# A helical minibinder against L-lactate oxidase

## The starting design and how it sat

The starting design was a 94-residue helical minibinder, modelled against a patch of loops and helices on bacterial L-lactate oxidase. All structures and binding effects described here were predicted by computation, and none was measured.

Target sequence: MNYKILLENARKNIKSCRVCQVCDGKACKGEIPGIGGKGTGLGFIRNYEKLREIKINMDTIYSLQEVDTSIKLFGKRFKYPIFAAPIGDVKLNYSDFFTEYEYQKAIVVGCKNAGTIAFTGDGVKDYVFKKPLEVIGENDGWGIPTIKPWKKDEILRKIRLAEEKKVLAVAMDIDAAGLALLGMQGKPVSPKSVDDLKEIIASTKLPFILKGIMTVKGALKAVEAGAYGIVVSNHGGRVLDETLSTIEVLPMISREVKGKLKIFVDGGFRSGLDVFKAIALGADAVLIGRPYSIAAYGGGIEGVEFYTNKIGGELHNTMIMTGAKDLNSIDESMVTIVK

Starting binder sequence: SKRKRVIKLLRKLIKLLRELLEEGADNYDEIIEVIKELVKILFDSDDYELKRHLLQMYEIVYDIKIYGINEERYEQFKKGFKKVKKEVKEYIKQ

Predicted complex (target, then binder):
């Protein structure tokens, strides 16, 4: 398995995504659902481009030590701070090559085999949520299902389904309130108040993650609601045009809420160097979207495992080249933002 | 019968999209309602390419309705319309 072959195979199996050499959002801008950034595409593009403005401060003058890339979350140890972002409804969004079950198995099992974990998706059809849960249940609860901000009763029903499978945590992509296509297809989404979120989060003992936080104010509301963590995310630019990038807002959010909850980030992360940048700027871990889908379509379980280890290896090397012996050793002095 | 209804709606959609593109018709709501009906009828079908491009056209027309037309939205509309026409042809051939 090598990355070139993985991409070549994915190009044969995906109809909607071009499987670009670099997934930067330019070729697919405006292609909704699932593929490109909304409107101008700049939300997707800016996520990628703003990561390029961060440079790594190389320093190899130090005493050799074994590098530890691992992180503890949810009472478990993960080999890398690198997780698959929630993606689903794959026949609609990508191609008929996979059933939902087959795709989700590649993601869930591939991440597990590499020592990490996957967030899994939700959609208007119930099987989009249930099929990843079936896979997670077959794998000792090793997954984090993501629930869209449906009506409260539907959210609670899906939380109960997740609990039955003994999942590690649940998430909600609160920014999916901006997905007009869900309401059009008969399953409306809406924003939730802090009080609504308090009630929802208190209804379960599972750690609860709020995905789609882009402001300090939003992060503080997540703390108030009792969230275990947040994902700093603009939904790959697919819910609202003209936002800032996730990497731009991450330091401001981290300064206010680090230590109060866990901070995940997604959007445009394409290498272990990008993961290093996120951690230096205050994230605990990174979610990666499209490249995981490409890895699944290009190589199934083995493709997903290979991709995870590729990004993890790049992170490991970056830590060697900067003198960071563990994730807690990575700080903002190890990067420079070049405007 | 179901298929006949879909074909009728697809032909209506093509006409409405052409009127918007070529005549600047103010028919956004009618286009949106036709797409909604198509997606409802096709909800359980395996016509994923058709469904995806119908959903893409919905987003494009909705954005034009809300924010107005500009060069970028016009180009997105032309590309989306070309793809919808292709999928409608394929569906009718079945």
């Amino acid at each position: 398995m090598n990355y070139k072959i993985l991409l070549e195979n994915a190009r044969k199996n995906i109809k909607s995504c071009r499987v670009c050499q670099v997934c930067d959002g330019k070729a697919c801008k405006g292609e909704i659902p699932g593929i490109g950034g909304k409107g101008t595409g700049l939300g997707f593009i800016r996520n990628y481009e703003k990561l390029r403005e961060i440079k790594i401060n190389m320093d190899t003058i130090y005493s050799l030590q074994e590098v530890d890339t691992s992180i503890k979350l949810f009472g478990k140890r993960f080999k890398y701070p690198i997780f698959a972002a929630p993606i689903g409804d794959v026949k609609l969004n990508y191609s008929d090559f996979f059933t939902e079950y087959e795709y989700q198995k590649a993601i869930v099992v591939g991440c597990k085999n590499a020592g990490t974990i996957a967030f899994t998706g939700d959609g208007v059809k119930d099987y989009v949520f249930k099929k990843p849960l079936e896979v997670i249940g077959e794998n000792d609860g090793w997954g984090i299902p993501t629930i869209k901000p449906w009506k409260k009763d539907e959210i609670l029903r899906k939380i109960r389904l997740a609990e039955e499978k003994k999942v590690l945590a649940v998430a909600m992509d609160i920014d999916a309130a901006g997905l007009a296509l869900l309401g059009m297809q008969g399953k409306p989404v809406s924003p939730k108040s802090v009080d609504d979120l308090k009630e929802i989060i208190a209804s379960t003992k599972l750690p609860f993650i709020l995905k789609g936080i882009m402001t300090v104010k939003g992060a503080l509301k997540a703390v108030e609601a009792g969230a275990y963590g947040i994902v700093v995310s603009n939904h790959g630019g697919r819910v609202l045009d003209e936002t800032l990038s996730t990497i731009e807002v991450l330091p401001m959010i981290s300064r206010e809420v680090k230590g109060k909850l866990k901070i995940f980030v997604d959007g445009g992360f394409r290498s272990g160097l990008d993961v290093f940048k996120a951690i230096a700027l205050g994230a605990d871990a990174v979610l990666i979207g499209r490249p995981y889908s490409i890895a699944a379509y290009g190589g199934g379980i083995e493709g997903v495992e290979f991709y995870t280890n590729k990004i993890g290896g790049e992170l490991h090397n970056t830590m060697i080249m900067t003198g960071a012996k563990d994730l807690n050793s990575i700080d903002e002095s190890m990067v420079t933002i070049v405007k | 019968s179901k298929r006949k209804r879909v074909i009728k709606l697809l032909r209506k959609l093509i006409k409405l999209l052409r009127e918007l593109l070529e005549e600047g018709a103010d028919n956004y709501d009618e286009i949106i309602e036709v797409i909604k009906e198509l997606v409802k009828i096709l909800f359980d079908s395996d016509d994923y390419e058709l469904k995806r491009h119908l959903l893409q056209m919905y987003e494009i027309v909705y954005d034009i309705k809300i924010y107005g037309i500009n060069e970028e939205r016009y180009e997105q509309f032309k590309k989306g319309f070309k793809k919808v026409k292709k999928e409608v042809k394929e569906y009718i051939k079945q």

The binder's third helix ran through the middle of the interface. Its Leu55 and Tyr58 lay on a largely nonpolar surface formed by target Pro33, Leu92, Leu181 and Met184, while its Glu59 made a salt bridge with target Lys38. Helix 2 touched target Met184, and the following loop placed Phe43 against target Val124 and Lys125. Helix 4 reached target Lys29 and Gly39.

Each variant was built on the best design so far and compared with it.

## The target-facing side of helix 3

Once L55K was made, the predicted interaction with the target was severely undermined. Binder Leu55 had rested against target Pro33, Leu92, Leu181 and Gln185, and lysine kept all but the Gln185 contact. Its hydrocarbon stem could still touch these residues, but placing its charged tip among nonpolar groups probably cost too much in lost hydration. Leucine stayed.

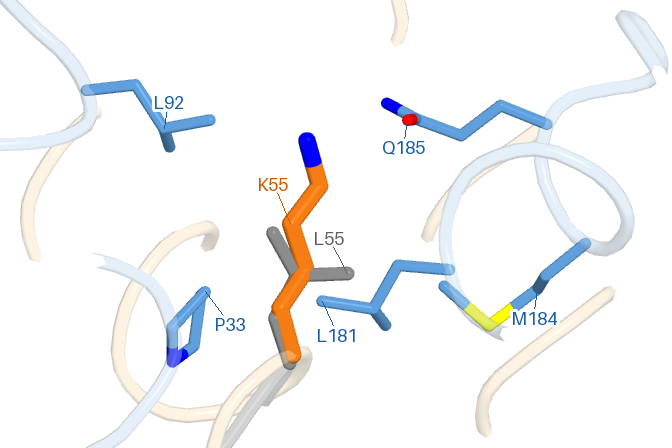
L55K beside target Pro33, Leu92, Leu181, Met184 and Gln185, with the old side chain in gray, the new one in orange and target residues in blue. Dashes in these pictures mark polar contacts in a single prediction; the text follows the consensus of the predictions, so the two can differ.

With Y58G and D63N made together, the binder was expected to grip far more loosely than the starting design. Binder Tyr58 had covered target Leu181 and Met184, whereas glycine only grazed Met184, and binder Val39 lost its Met184 contact too. Farther along helix 3, Asp63 had brushed target Gly39, and asparagine lightly touched Lys38 and Gly39. Losing an aromatic ring, destabilizing the helix with glycine and removing a negative charge could each have contributed. Neither mutation was kept.

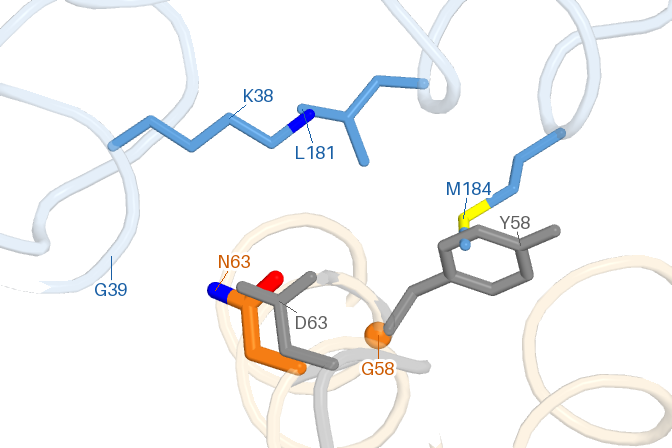
Y58G and D63N with target Lys38, Gly39, Leu181 and Met184.

The variant combining D44E and E59R fell far short of the starting design in computed binding. Binder Asp44, in the loop before helix 3, had scarcely reached target Lys125, while Glu59 had lain against target Ile32 and Leu181 and paired with Lys38. The variant could not be placed reliably on the target, so there were no new contacts to interpret. Repulsion between binder Arg59 and target Lys38 was a plausible cause, although D44E was not tested alone. Both mutations were discarded.

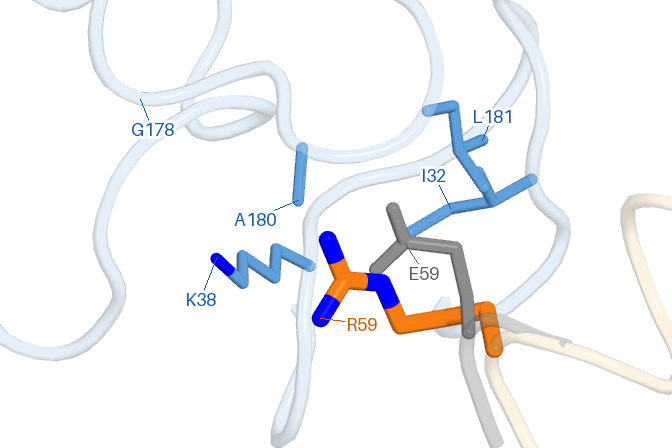
E59R with target Ile32, Lys38, Gly178, Ala180 and Leu181.

For Y58W, the modelled interface was better than that of the starting design. Tryptophan retained tyrosine's contacts with target Leu181 and Met184 and extended to Ala180. Binder Tyr62 also settled against Ala180, although binder Val39 lost touch with Met184. The larger ring system probably covered this nonpolar stretch of target helix more fully. Y58W was carried forward, and this variant became the best design so far.

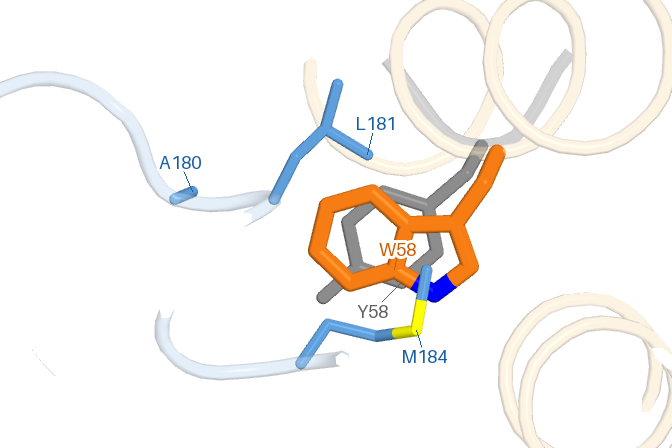
Y58W with target Ala180, Leu181 and Met184.

## Charged positions on helices 2 and 3

E59Q amounted to a neutral change in predicted binding. Glutamine preserved the contact with target Ile32 but gave up the salt bridge to Lys38. Binder Leu55 also regained a contact with target Gln185 that had lapsed in the Y58W design. The salt bridge therefore seemed dispensable when a polar side chain of similar size took glutamate's place. With no clear gain, Glu59 was retained.

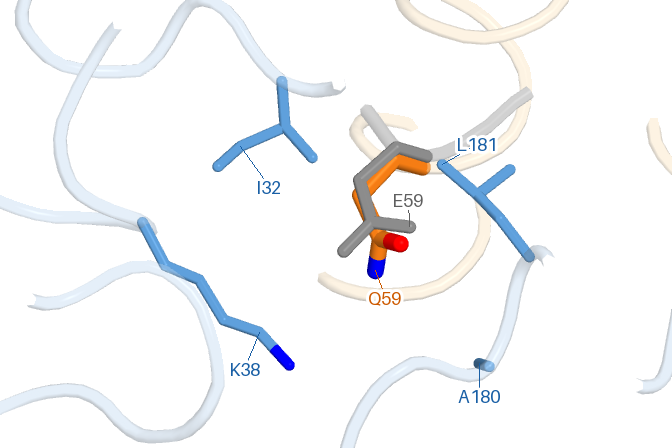
E59Q with target Ile32, Lys38, Ala180 and Leu181.

The binder bearing K40L was predicted to perform like the best design so far. Neither lysine nor leucine at this helix 2 position made a consistent contact with the target, which probably explained the tolerance for such different chemistry. Neighbouring binder Val39 returned to target Met184 without evident benefit. K40L was not adopted.

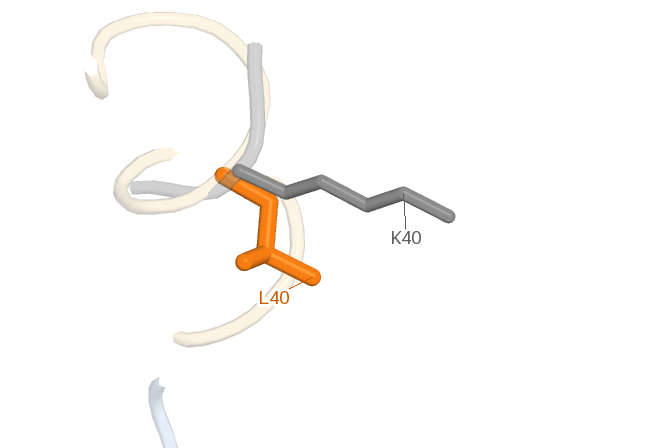
K40L, with no target residue near enough to be drawn.

Once E59K was made, the modelled interaction was greatly weakened. Lysine still lay against target Ile32, but it set a positive charge beside target Lys38, where glutamate had offered a negative one. Binder Asp63, which paired with Lys38 in the Y58W design, lost its salt bridge as well. Binder Gln56 left target Glu31, while Val39 regained target Met184. Since glutamine had been tolerated, the likely problem was repulsion and the disturbance around it, more than the loss of Glu59's own salt bridge. The mutation was dropped.

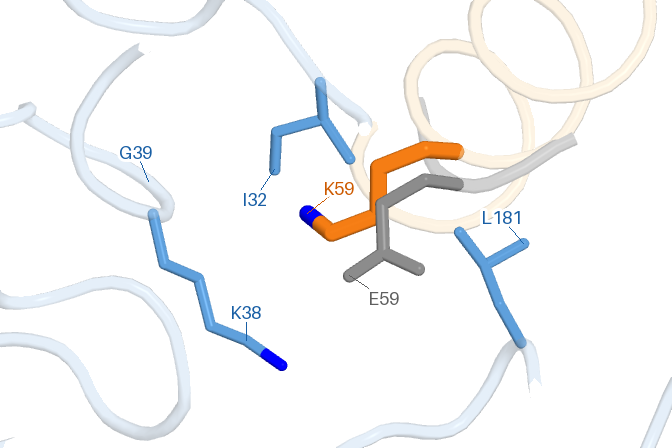
E59K with target Ile32, Lys38, Gly39 and Leu181.

## The binder loop and the start of helix 3

With K51Q, the binder was expected to hold the target about as tightly as the best design so far. Binder Lys51 had sat near the like charge of target Lys125, whereas glutamine only skimmed Leu92 and Lys125. Binder Gln56 again lost target Glu31. Relieving the repulsion brought no clear reward, perhaps because two flexible lysines at an interface edge can keep their charges apart in water. Lys51 remained.

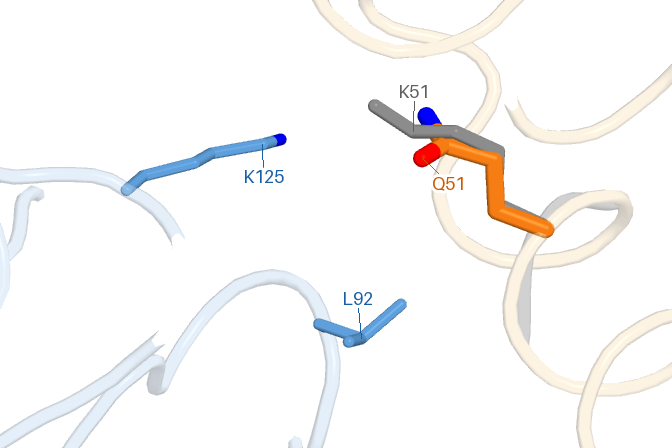
K51Q with target Leu92 and Lys125.

The variant carrying F43Y and K51P underperformed the best design so far by a wide margin in predicted binding. Binder Phe43 had leaned on target Val124 and Lys125, with a backbone hydrogen bond to the latter. Tyrosine instead touched Leu92 and Lys125 and hydrogen-bonded to target Asp89. Proline at binder position 51 removed the charge near Lys125 and hardly reached Leu92, and Gln56 lost target Glu31. Proline lacks a backbone amide hydrogen and may have distorted helix 3, but its effect could not be separated from tyrosine's. Both were left behind.

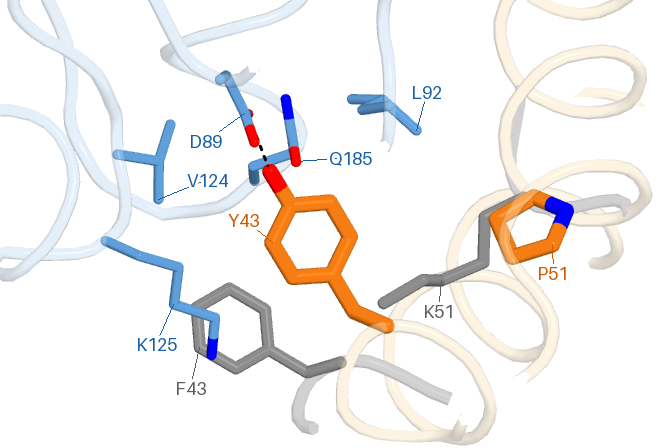
F43Y and K51P with target Asp89, Leu92, Val124, Lys125 and Gln185.

For F43E, the computed interface was roughly equal to that of the best design so far. Glutamate gave up the contact with target Val124 and the backbone hydrogen bond, but stayed against Lys125 and formed a salt bridge with it. Binder Lys51 was no longer close to that lysine, and Gln56 lost target Glu31. Favourable charge interactions appeared to compensate for the lost aromatic packing. Phe43 was kept.

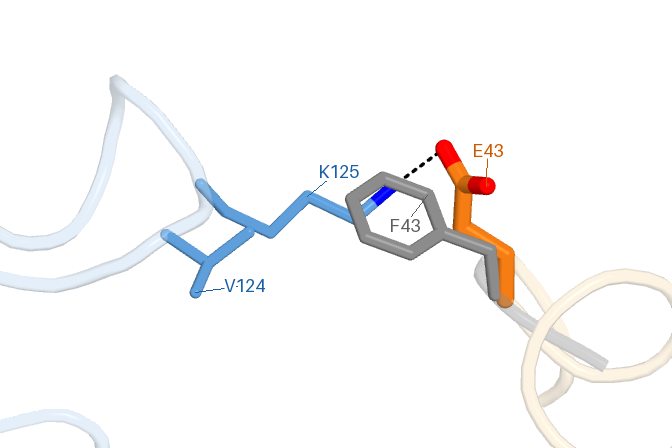
F43E with target Val124 and Lys125.

The predicted verdict on E49D was a neutral change. Binder Glu49, early in helix 3, had rested against target Lys15, and the shorter aspartate made a salt bridge with it. Binder Arg52 gained a hydrogen bond to the backbone of target Lys91, while Gln56 lost target Glu31. Polar contacts compete with water, which may be why the new ones yielded so little. E49D was not carried forward.

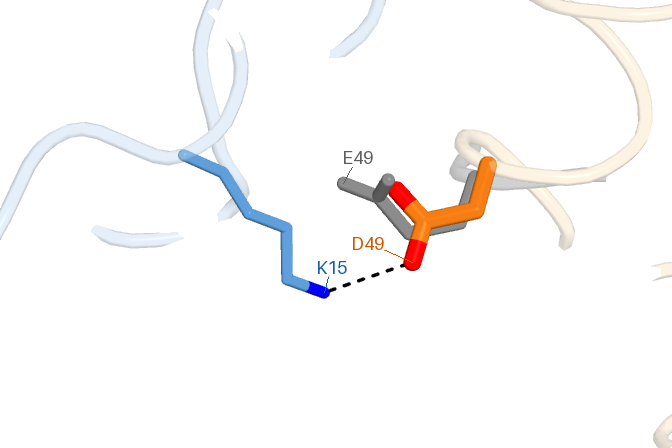
E49D with target Lys15.

## The helix 4 edge

The binder bearing Q76R and K83N underperformed the best design so far in the predictions. Binder Gln76 had hydrogen-bonded to the backbone of target Gly39, whereas arginine merely lay against that residue. Binder Lys83 had been near target Arg18 but had also paired with Glu31, and asparagine made no lasting contact. Binder Lys79 now approached the like charge of Arg18, and Asp63 lost its bridge to target Lys38. The pair seemed to sacrifice attractions while only relocating a repulsion, though neither mutation could be blamed individually. Both were rejected.

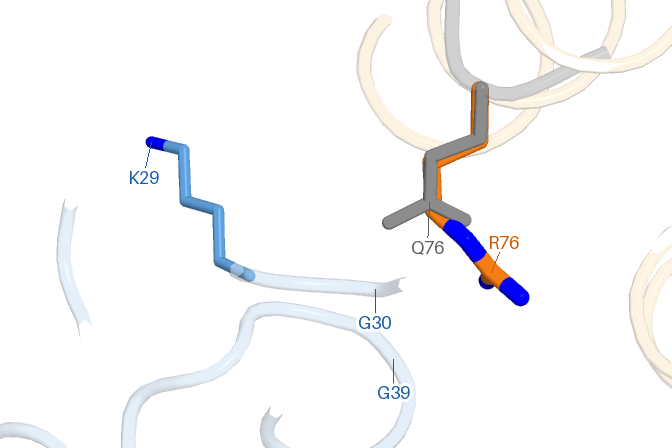
Q76R with target Lys29, Gly30 and Gly39.

## The central patch and the loop around target Lys38

Once L55G was made, the predicted interaction was sharply weakened. Leucine had nestled against target Pro33, Leu92 and Leu181, while glycine made only glancing contact with Ile32, Pro33 and Leu181. Binder Val39 regained target Met184, and Gln56 lost target Glu31. Glycine probably left a gap and made the helix less stable. Together with L55K, this suggested that the site needed both bulk and nonpolar character. Leu55 stayed in place.

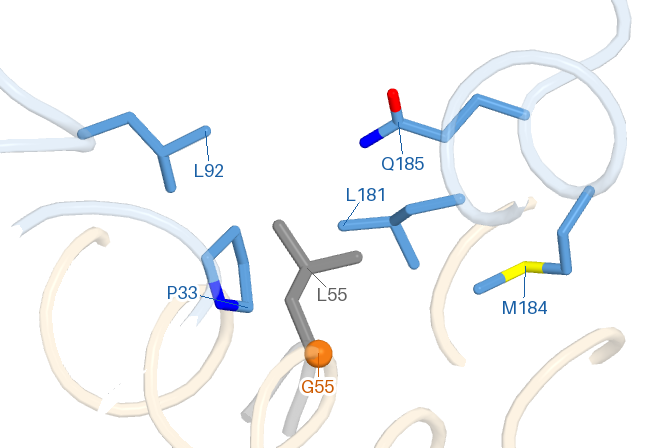
L55G with target Pro33, Leu92, Leu181, Met184 and Gln185.

With D63K, the binder was expected to grip much more loosely than the best design so far. The mutation reversed the charge of a helix 3 residue that had formed a salt bridge with target Lys38. No trustworthy bound arrangement emerged, so the new lysine's contacts were unknown. By analogy with E59K, repulsion from Lys38 was a reasonable inference. Asp63 was retained.

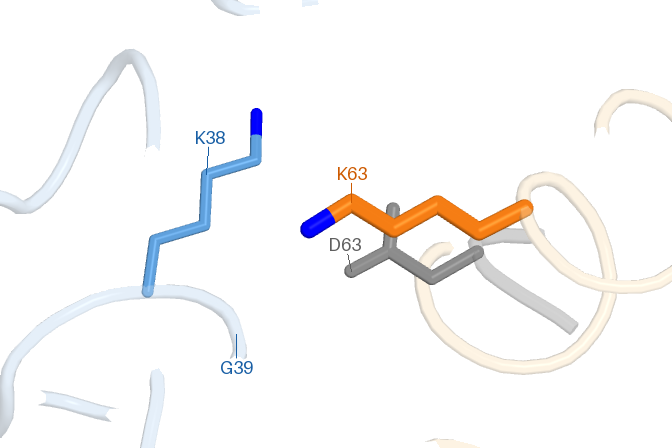
D63K with target Lys38 and Gly39.

The variant combining L55M and R73Y outperformed the best design so far in computed binding. Methionine kept leucine's contacts with target Pro33, Leu92 and Leu181 and also reached Gln185. On helix 4, Arg73 had made no stable contact, whereas tyrosine lay against target Gly39. Binder Val39 also returned to target Met184. A longer, flexible nonpolar side chain may have fitted the central patch better, and a flat ring may have suited the exposed backbone of a glycine. Neither mutation was tried alone, so the gain belonged to the pair, and both were kept.

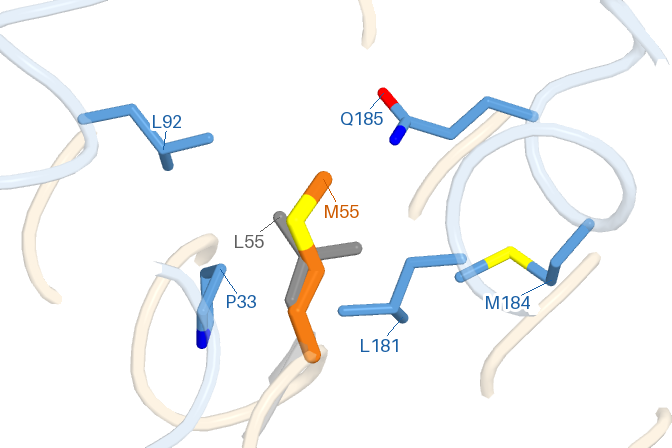
L55M with target Pro33, Leu92, Leu181, Met184 and Gln185.

## The whole interface

The best design overall carried L55M, Y58W and R73Y. It was predicted to bind better than the starting design, and its interface was modelled with confidence.

Final binder sequence: SKRKRVIKLLRKLIKLLRELLEEGADNYDEIIEVIKELVKILFDSDDYELKRHLMQMWEIVYDIKIYGINEEYYEQFKKGFKKVKKEVKEYIKQ

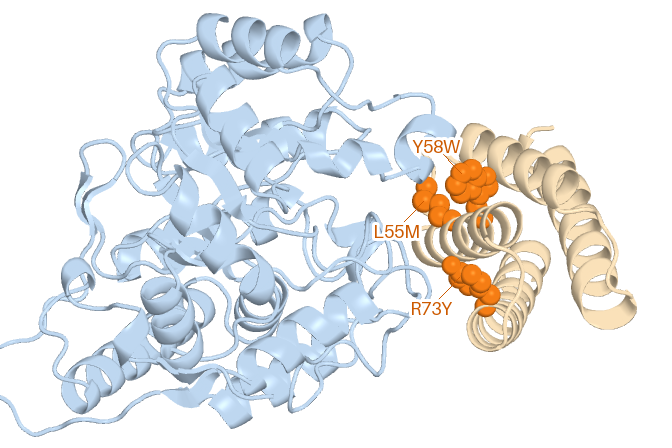
The whole final complex, with the target in pale blue, the binder in pale orange and the side chains changed by L55M, Y58W and R73Y as orange spheres.

The predictions favored a nonpolar core on binder helix 3: methionine or leucine at position 55 against target Pro33, Leu92 and Leu181, and tryptophan at 58 across target Ala180, Leu181 and Met184. Near target Lys38, they favored acidic residues at binder positions 59 and 63, though glutamine served about equally at 59. On helix 4, the preferred design had Tyr73 and Gln76 at target Gly39 and retained Lys83, with evidence from paired mutations only.

Binder positions 40, 43, 49 and 51 each tolerated a substitution without predicted gain. The changes to avoid were lysine or glycine at 55 and positive charge at 59 or 63. Glycine at 58 and proline at 51 were also suspect, although each appeared only alongside another mutation.